The starting design is a small helical binder of 74 residues, modelled lying against loops of a pentapeptide repeat-containing protein from Corynebacterium. Every structure here, and every effect on binding, is computed rather than measured.

Target sequence: MFTPDTPTTNSSTDKPDPSIPELPFKDFDLKEQNLSGLWLNCANFSGANLEGADLSNAVLIKAKFNGANLKNADLRYANLELAQLGGADLRNADLREANLLGTPTDLSTFENANLQGTILPEDNLALTQQQKQHLQDLGAIFAKKEDTEP

Starting binder sequence: MSEILKRYKEVLAKIKAKNAGVSEENPYFKELLKFAEELLENFESGEISEETLDYYGTRIDDGIIEFFDKLVSQ

Folding the sequences together gives this model.
């Protein structure tokens, strides 16, 4: 899906585009809700309860999940490019084929998550080479944004 | 007024109607309305393009309003 306003996506800080407000899900109780296929770019899920939620195929570019509960969430095929996951709980989440390019992550983010085909940023400075290899053994693919464009 | 702006204002009217139909304690459509109004303001100020306004309006109308309806009905 092409988005007409591609904010400064290559910024090292990934500063939000202030001209585009955030879709308002902060602290929402969305446990086990079906958000599959929804267009949710720039949505603010900070602190939201998304335990067991279906976010499969959702478009979540630049979405904020800071401190969100995503335990057991279905994120298969979700586009999480440039998302914020600081403090999010992704234990047992299904991230198969999800796109996390430009999304800072560390190893603890993915405890018991299913990473088969998950696209992770190659230039993630928070991961050692050994940690990257571990995630690759779980099926993750490290790529640059340039490498995934058609 | 352009067809895109007219269509967006129709989506905004839907959100306003939904918000009026729920209790003042229910924040969901209030927050969605705030989002949609701010986006229109930014379009009118020239900060975002007409294409961007149409894109968000279409996506709100295509599923987000229905999803919020489900939240308020629980």
């Amino acid at each position: 899906m092409f988005t007409p306003d591609t904010p400064t996506t290559n910024s090292s800080t990934d500063k939000p585009d202030p001209s585009i407000p955030e879709l308002p899900f902060k602290d929402f109780d969305l446990k086990e809700q079906n958000l599959s296929g929804l267009w949710l770019n720039c949505a603010n899920f900070s602190g939201a309860n998304l335990e067991g939620a279906d976010l499969s195929n959702a478009v979540l570019i630049k979405a904020k999940f800071n401190g969100a509960n995503l335990k057991n969430a279905d994120l298969r095929y979700a586009n999480l490019e440039l998302a914020q996951l600081g403090g999010a709980d992704l234990r047992n989440a299904d991230l198969r084929e999800a796109n996390l390019l430009g999304t800072p992550t560390d190893l603890s983010t993915f405890e018991n998550a299913n990473l088969q085909g998950t696209i992770l940023p190659e230039d993630n400075l928070a991961l050692t080479q050994q940690q990257k290899q571990h995630l690759q053994d779980l099926g993750a693919i490290f790529a640059k944004k340039e490498d995934t464009e058609p | 007024m352009s067809e895109i702006l007219k269509r967006y204002k129709e989506v905004l009217a839907k959100i306003k109607a939904k918000n009026a139909g729920v209790s003042e304690e229910n924040p969901y459509f209030k927050e969605l309305l705030k989002f949609a109004e701010e986006l229109l303001e930014n379009f009118e100020s020239g900060e975002i393009s007409e294409e961007t306004l149409d894109y968000y309006g279409t996506r709100i109308d295509d599923g987000i309003i229905e999803f919020f309806d489900k939240l308020v009905s629980q």

The binder's second helix follows the target from Ser19 to Pro24, with the binder's Phe35 resting on Pro21, Glu22 and Leu23. The third helix brings Tyr55, Tyr56 and Arg59 against the target's Trp39. The fourth lays Ile64, Phe67, Phe68 and Leu71 on a largely hydrophobic target surface that includes Leu23, Phe25, Phe28 and Leu30. Each round makes one or more swaps in the parent sequence, the best binder so far, and is judged against it.

The first round changes arginine 59 to glutamate in the third helix, and predicted binding is weaker. Both side chains pack against the target's Trp39, and the binder's Phe35 even gains a contact with Pro24, so the contacts do not explain the decline. A negative charge may be a poorer neighbour for the electron-rich tryptophan ring.

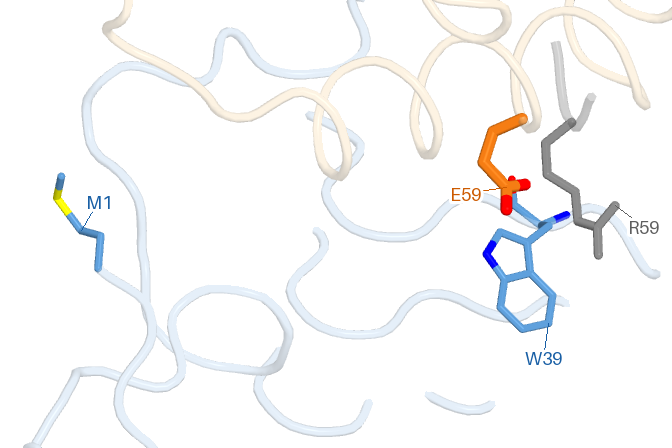
Arginine 59 to glutamate near the target's Met1 and Trp39, with the old side chain gray, the new one orange and target residues blue. The close-ups each come from a single predicted structure, whose polar contacts are dashed; the description keeps to bonds found in a majority of the models.

Swapping phenylalanine 35 to arginine is predicted to diminish binding sharply. The ring covers the target's Pro21, Glu22 and Leu23, whereas the variant cannot be placed reliably on the target. A flexible, charged side chain is probably a poor substitute for a flat, nonpolar face here, even with a glutamate nearby.

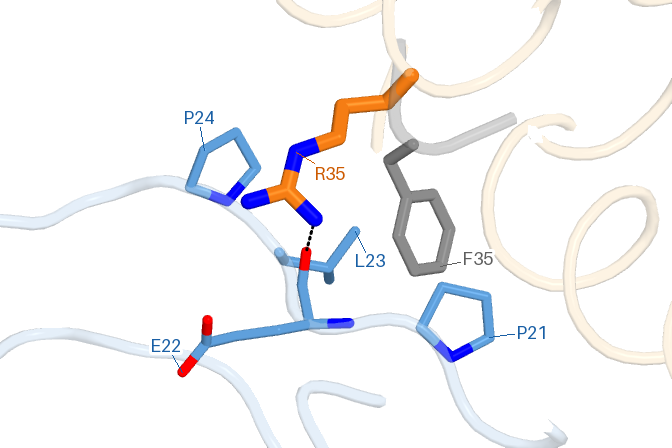
Phenylalanine 35 to arginine, with the target's Pro21, Glu22, Leu23 and Pro24.

One turn along the second helix, glutamate 38 to glutamine is predicted to be harmless, though no real gain. Either residue lies against the target's Pro21, which suggests that this contact does not need the charge. The parent sequence is kept.

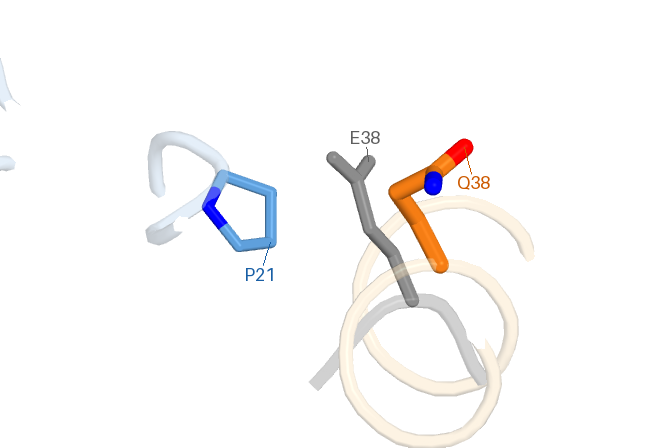
Glutamate 38 to glutamine beside the target's Pro21.

The next round combines leucine 39 to histidine, asparagine 42 to histidine and phenylalanine 68 to tyrosine, and is inferior by the score. In the parent sequence, Leu39 touches the target's Pro21, Asn42 hydrogen-bonds to the backbone of Ser19, and Phe68 meets Phe25 and Phe28. The variant's position is uncertain. Added polarity at two hydrophobic contacts could be responsible, as could disturbing the hydrogen bond, but no single swap can be blamed.

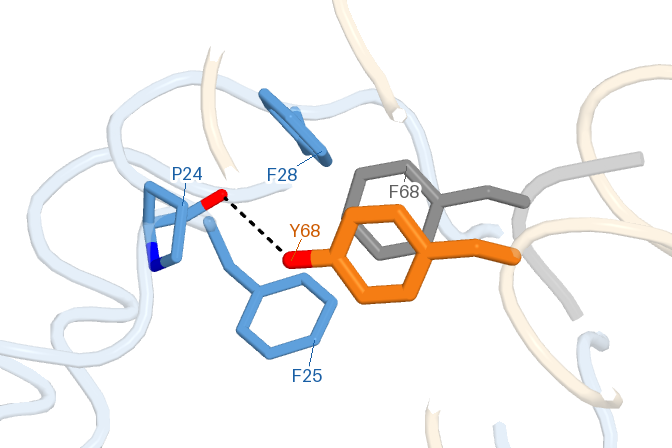
Phenylalanine 68 to tyrosine, with the target's Pro24, Phe25 and Phe28.

With phenylalanine 67 to tyrosine, predicted binding is much weaker. This fourth-helix ring sits among the target's Phe25, Leu30, Gln33, Leu35 and Leu38, and adding just a hydroxyl leaves no dependable model of the complex. The site may lack room for the extra group, or a partner to replace the water it would shed.

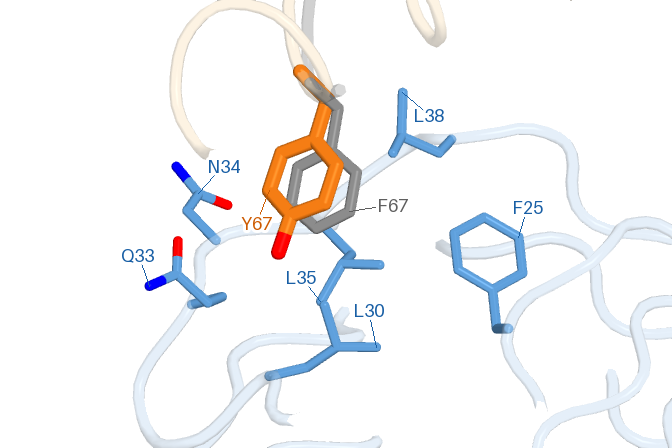
Phenylalanine 67 to tyrosine among the target's Phe25, Leu30, Gln33, Asn34, Leu35 and Leu38.

Together, glutamate 38 to phenylalanine, glutamate 51 to threonine and phenylalanine 68 to tyrosine are predicted to be very harmful. Glu38 normally touches the target's Pro21, Glu51 in the third helix has no lasting contact, and Phe68 meets two target rings. The new binder's placement is again unclear. Tyr68 has now appeared in two losing combinations, which raises suspicion without isolating its effect.

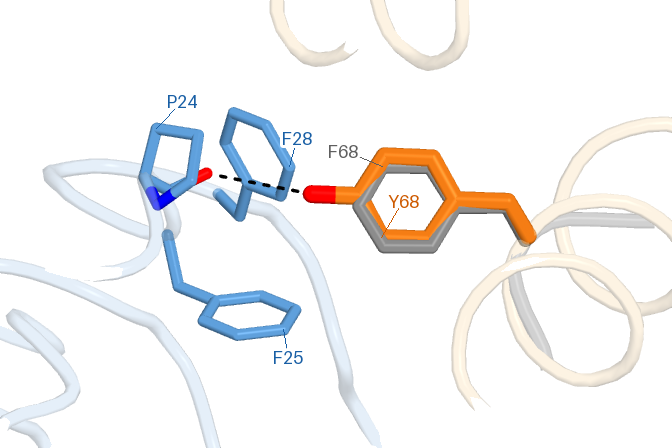
Phenylalanine 68 to tyrosine from this combination, beside the target's Pro24, Phe25 and Phe28.

Changing leucine 32 to lysine gives a design far inferior by the score, with no trustworthy placement. Leu32 only grazes the target's Pro24, so direct contact hardly accounts for the loss. This second-helix leucine may help pack the binder's own core, where a charge would be costly.

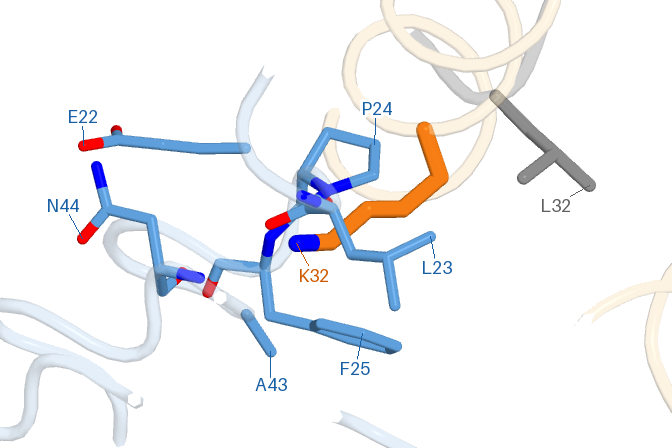
Leucine 32 to lysine, laid onto the earlier design's pose, with the target's Glu22, Leu23, Pro24, Phe25, Ala43 and Asn44.

Next door, glutamate 31 to tryptophan is predicted to diminish binding greatly. Glu31 rests on the target's Pro24, but the tryptophan variant finds no convincing arrangement. Aromatic rings often stack well on proline, yet this one may be too bulky for the space.

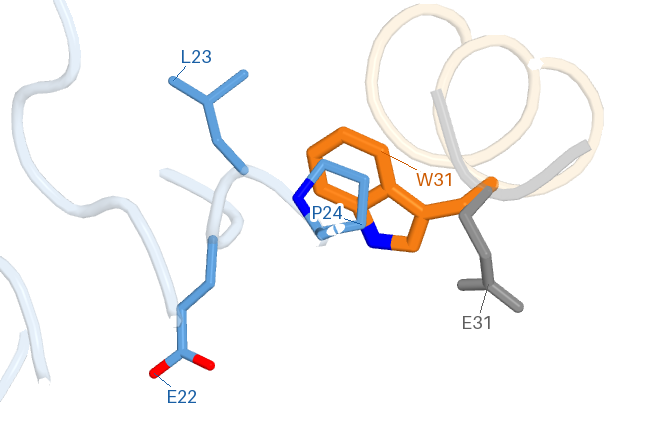
Glutamate 31 to tryptophan, overlaid on the earlier design's pose near the target's Glu22, Leu23 and Pro24.

When phenylalanine 35 to isoleucine, glutamate 38 to arginine and leucine 71 to phenylalanine come together, predicted binding is far weaker. The first two alter the face that meets the target's Pro21, and the third enlarges a side chain lying on Leu30 and Gln33. The modelled complex is too uncertain to show new contacts, and the swaps cannot be judged separately.

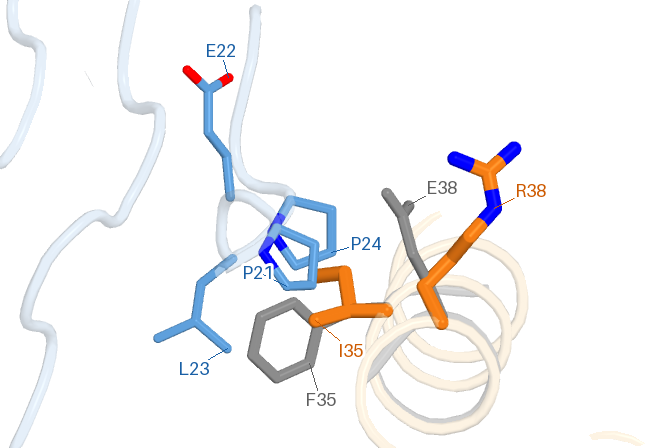
Phenylalanine 35 to isoleucine and glutamate 38 to arginine, laid onto the earlier design's pose beside the target's Pro21 through Pro24.

In the loop before the third helix, serine 49 to glutamate is predicted to be essentially neutral. Neither residue keeps steady contact with the target. Elsewhere, the binder's Phe35 reaches Pro24, Thr52 reaches Ile20, and Tyr55 hydrogen-bonds to Asn41, but extra contacts need not improve a design. The starting design remains the parent sequence.

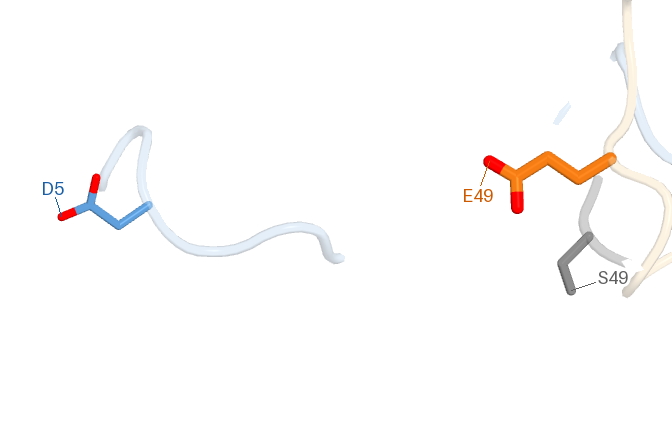
Serine 49 to glutamate, shown with the target's Asp5.

The swap of tyrosine 55 to arginine is predicted to boost binding. Tyrosine packs on the target's Trp39 and hydrogen-bonds to it, while arginine keeps only the packing. The binder's Phe35 and Thr52 gain contacts with Pro24 and Ile20, but these also appeared in the neutral round just before. A likelier reason is attraction between arginine's positive charge and the tryptophan ring. Arg55 enters the parent sequence.

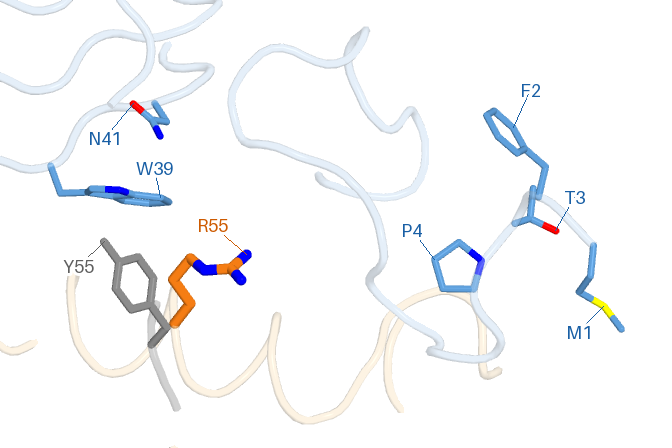
Tyrosine 55 to arginine, with the target's Met1, Phe2, Thr3, Pro4, Trp39 and Asn41.

On this new background, phenylalanine 35 to lysine is predicted to be severely harmful. Where the ring covers the target's Pro21 through Pro24, lysine only brushes Pro16, Glu22 and Pro24, and the binder shifts. Its Leu32 now meets Pro24, and Thr52 and Tyr56 meet Pro21, but Glu38 leaves Pro21, Ile48 leaves Ser19, and Asn42 loses its hydrogen bond. The ring thus seems to hold the surrounding contacts in register.

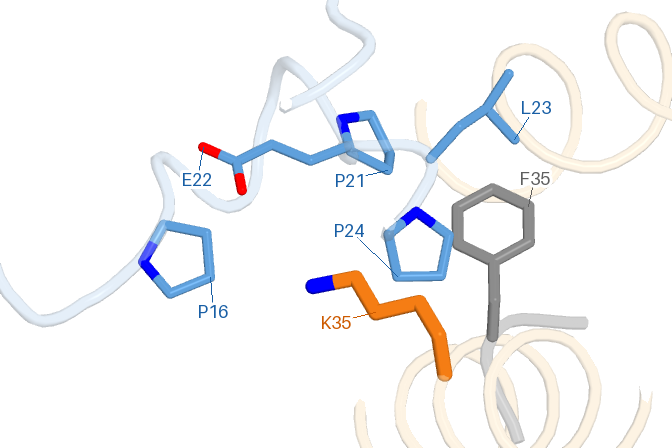
Phenylalanine 35 to lysine, with the target's Pro16, Pro21, Glu22, Leu23 and Pro24.

Predicted binding is also much weaker after phenylalanine 67 to tryptophan. The parent ring touches the same target residues as before, plus Asn34, whereas the variant has no reliable fit. Taken with the tyrosine result, this suggests little room for anything larger than phenylalanine.

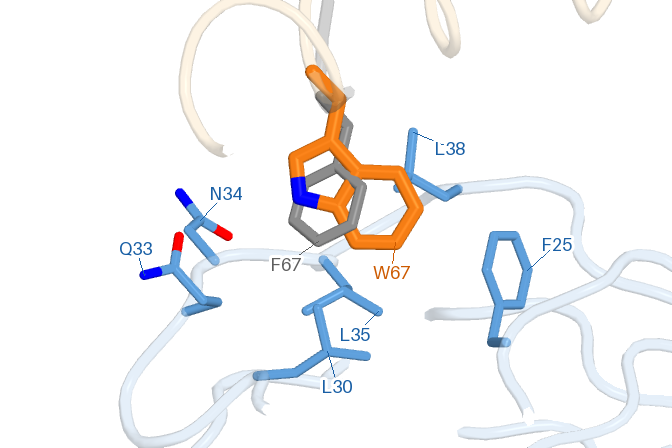
Phenylalanine 67 to tryptophan amid the target's Phe25, Leu30, Gln33, Asn34, Leu35 and Leu38.

Trimming isoleucine 48 to valine is superior by the score. This loop residue still packs on the target's Ser19, and the backbone of the binder's Glu47 now hydrogen-bonds to that serine. The binder's Tyr56 also reaches Leu23, while Phe67 loses Asn34. The smaller side chain may let the loop settle closer. Val48 joins Arg55 in the parent sequence.

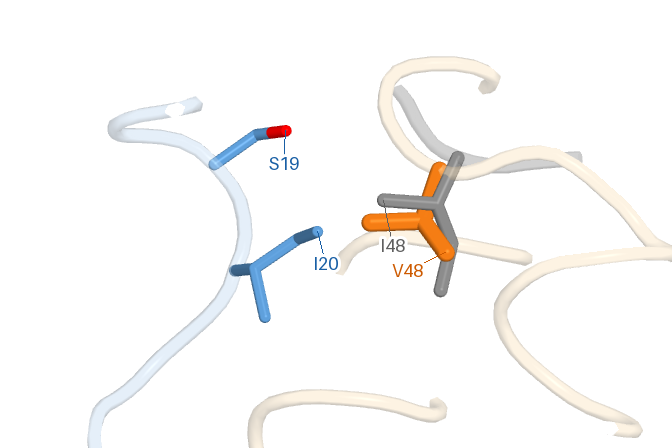
Isoleucine 48 to valine beside the target's Ser19 and Ile20.

Changing phenylalanine 68 to methionine is predicted to diminish binding steeply. Methionine touches the same target residues, Phe25 and Phe28, so the contacts leave the drop unexplained. In this setting, a flexible chain may pack less well than a ring.

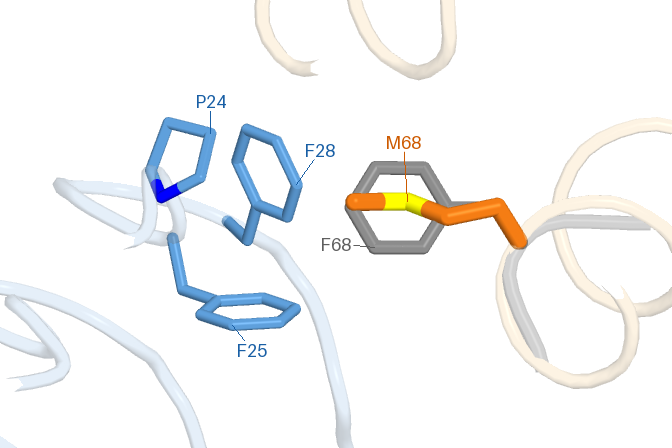
Phenylalanine 68 to methionine, with the target's Pro24, Phe25 and Phe28.

A round joining arginine 59 to serine, phenylalanine 67 to leucine and phenylalanine 68 to methionine is predicted to be helpful. Ser59 still packs on the target's Trp39 and adds a hydrogen bond to its backbone, and the binder's Tyr56 gains one to the backbone of Asn41. Leu67 keeps Leu30, Gln33 and Leu35 but gives up Phe25 and Leu38, while Met68 stays on Phe25 and Phe28. The binder also loses Phe35's contact with Pro24, and the hydrogen bonds from Glu47 to Ser19 and Gln74 to Gln33.

Since Met68 fared badly alone, its companions either outweigh its cost or change how it fits, perhaps by letting the helices reseat. No one swap earns the credit, and all three are kept.

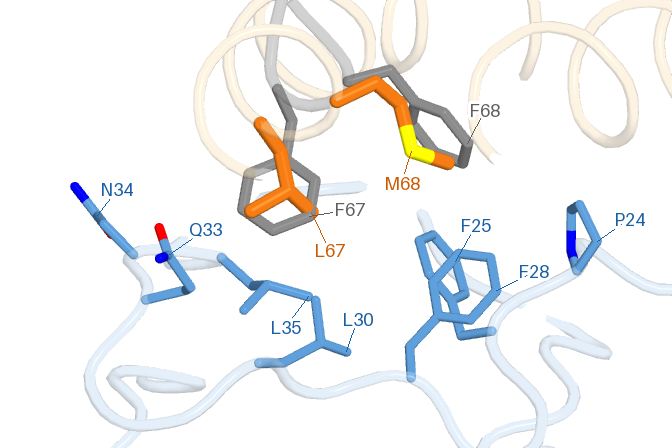
Phenylalanine 67 to leucine and phenylalanine 68 to methionine, with the target's Pro24, Phe25, Phe28, Leu30, Gln33, Asn34 and Leu35.

This design, carrying Val48, Arg55, Ser59, Leu67 and Met68, is the best overall. Its interface is confidently modelled, and it is far superior to the start by the score.

Final binder sequence: MSEILKRYKEVLAKIKAKNAGVSEENPYFKELLKFAEELLENFESGEVSEETLDRYGTSIDDGIIELMDKLVSQ

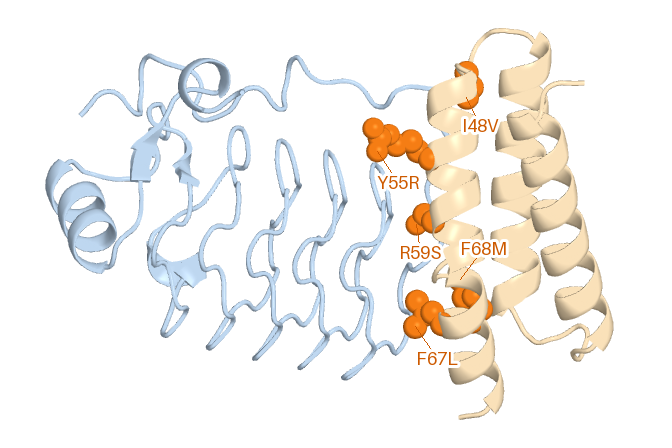
The whole final complex, with the target pale blue, the binder pale orange and side chains that differ from the start as orange spheres.

The predictions favor a binder that covers three parts of this target. Along the target's Ser19 to Pro24, they favor phenylalanine at binder position 35 and valine at 48, with Asn42 retained to bond to the backbone and either glutamate or glutamine at 38. Around the target's Trp39, they favor arginine at 55, with Tyr56 beside it and, in the combination tested, serine at 59. On the target's hydrophobic patch, they favor nonpolar side chains of moderate size: Leu67 and Met68 alongside Ser59, flanked by the original Ile64 and Leu71. They argue against a positive charge at 32 or 35, tryptophan at 31, glutamate at 59, a ring larger than phenylalanine at 67, and methionine at 68 without its companion swaps.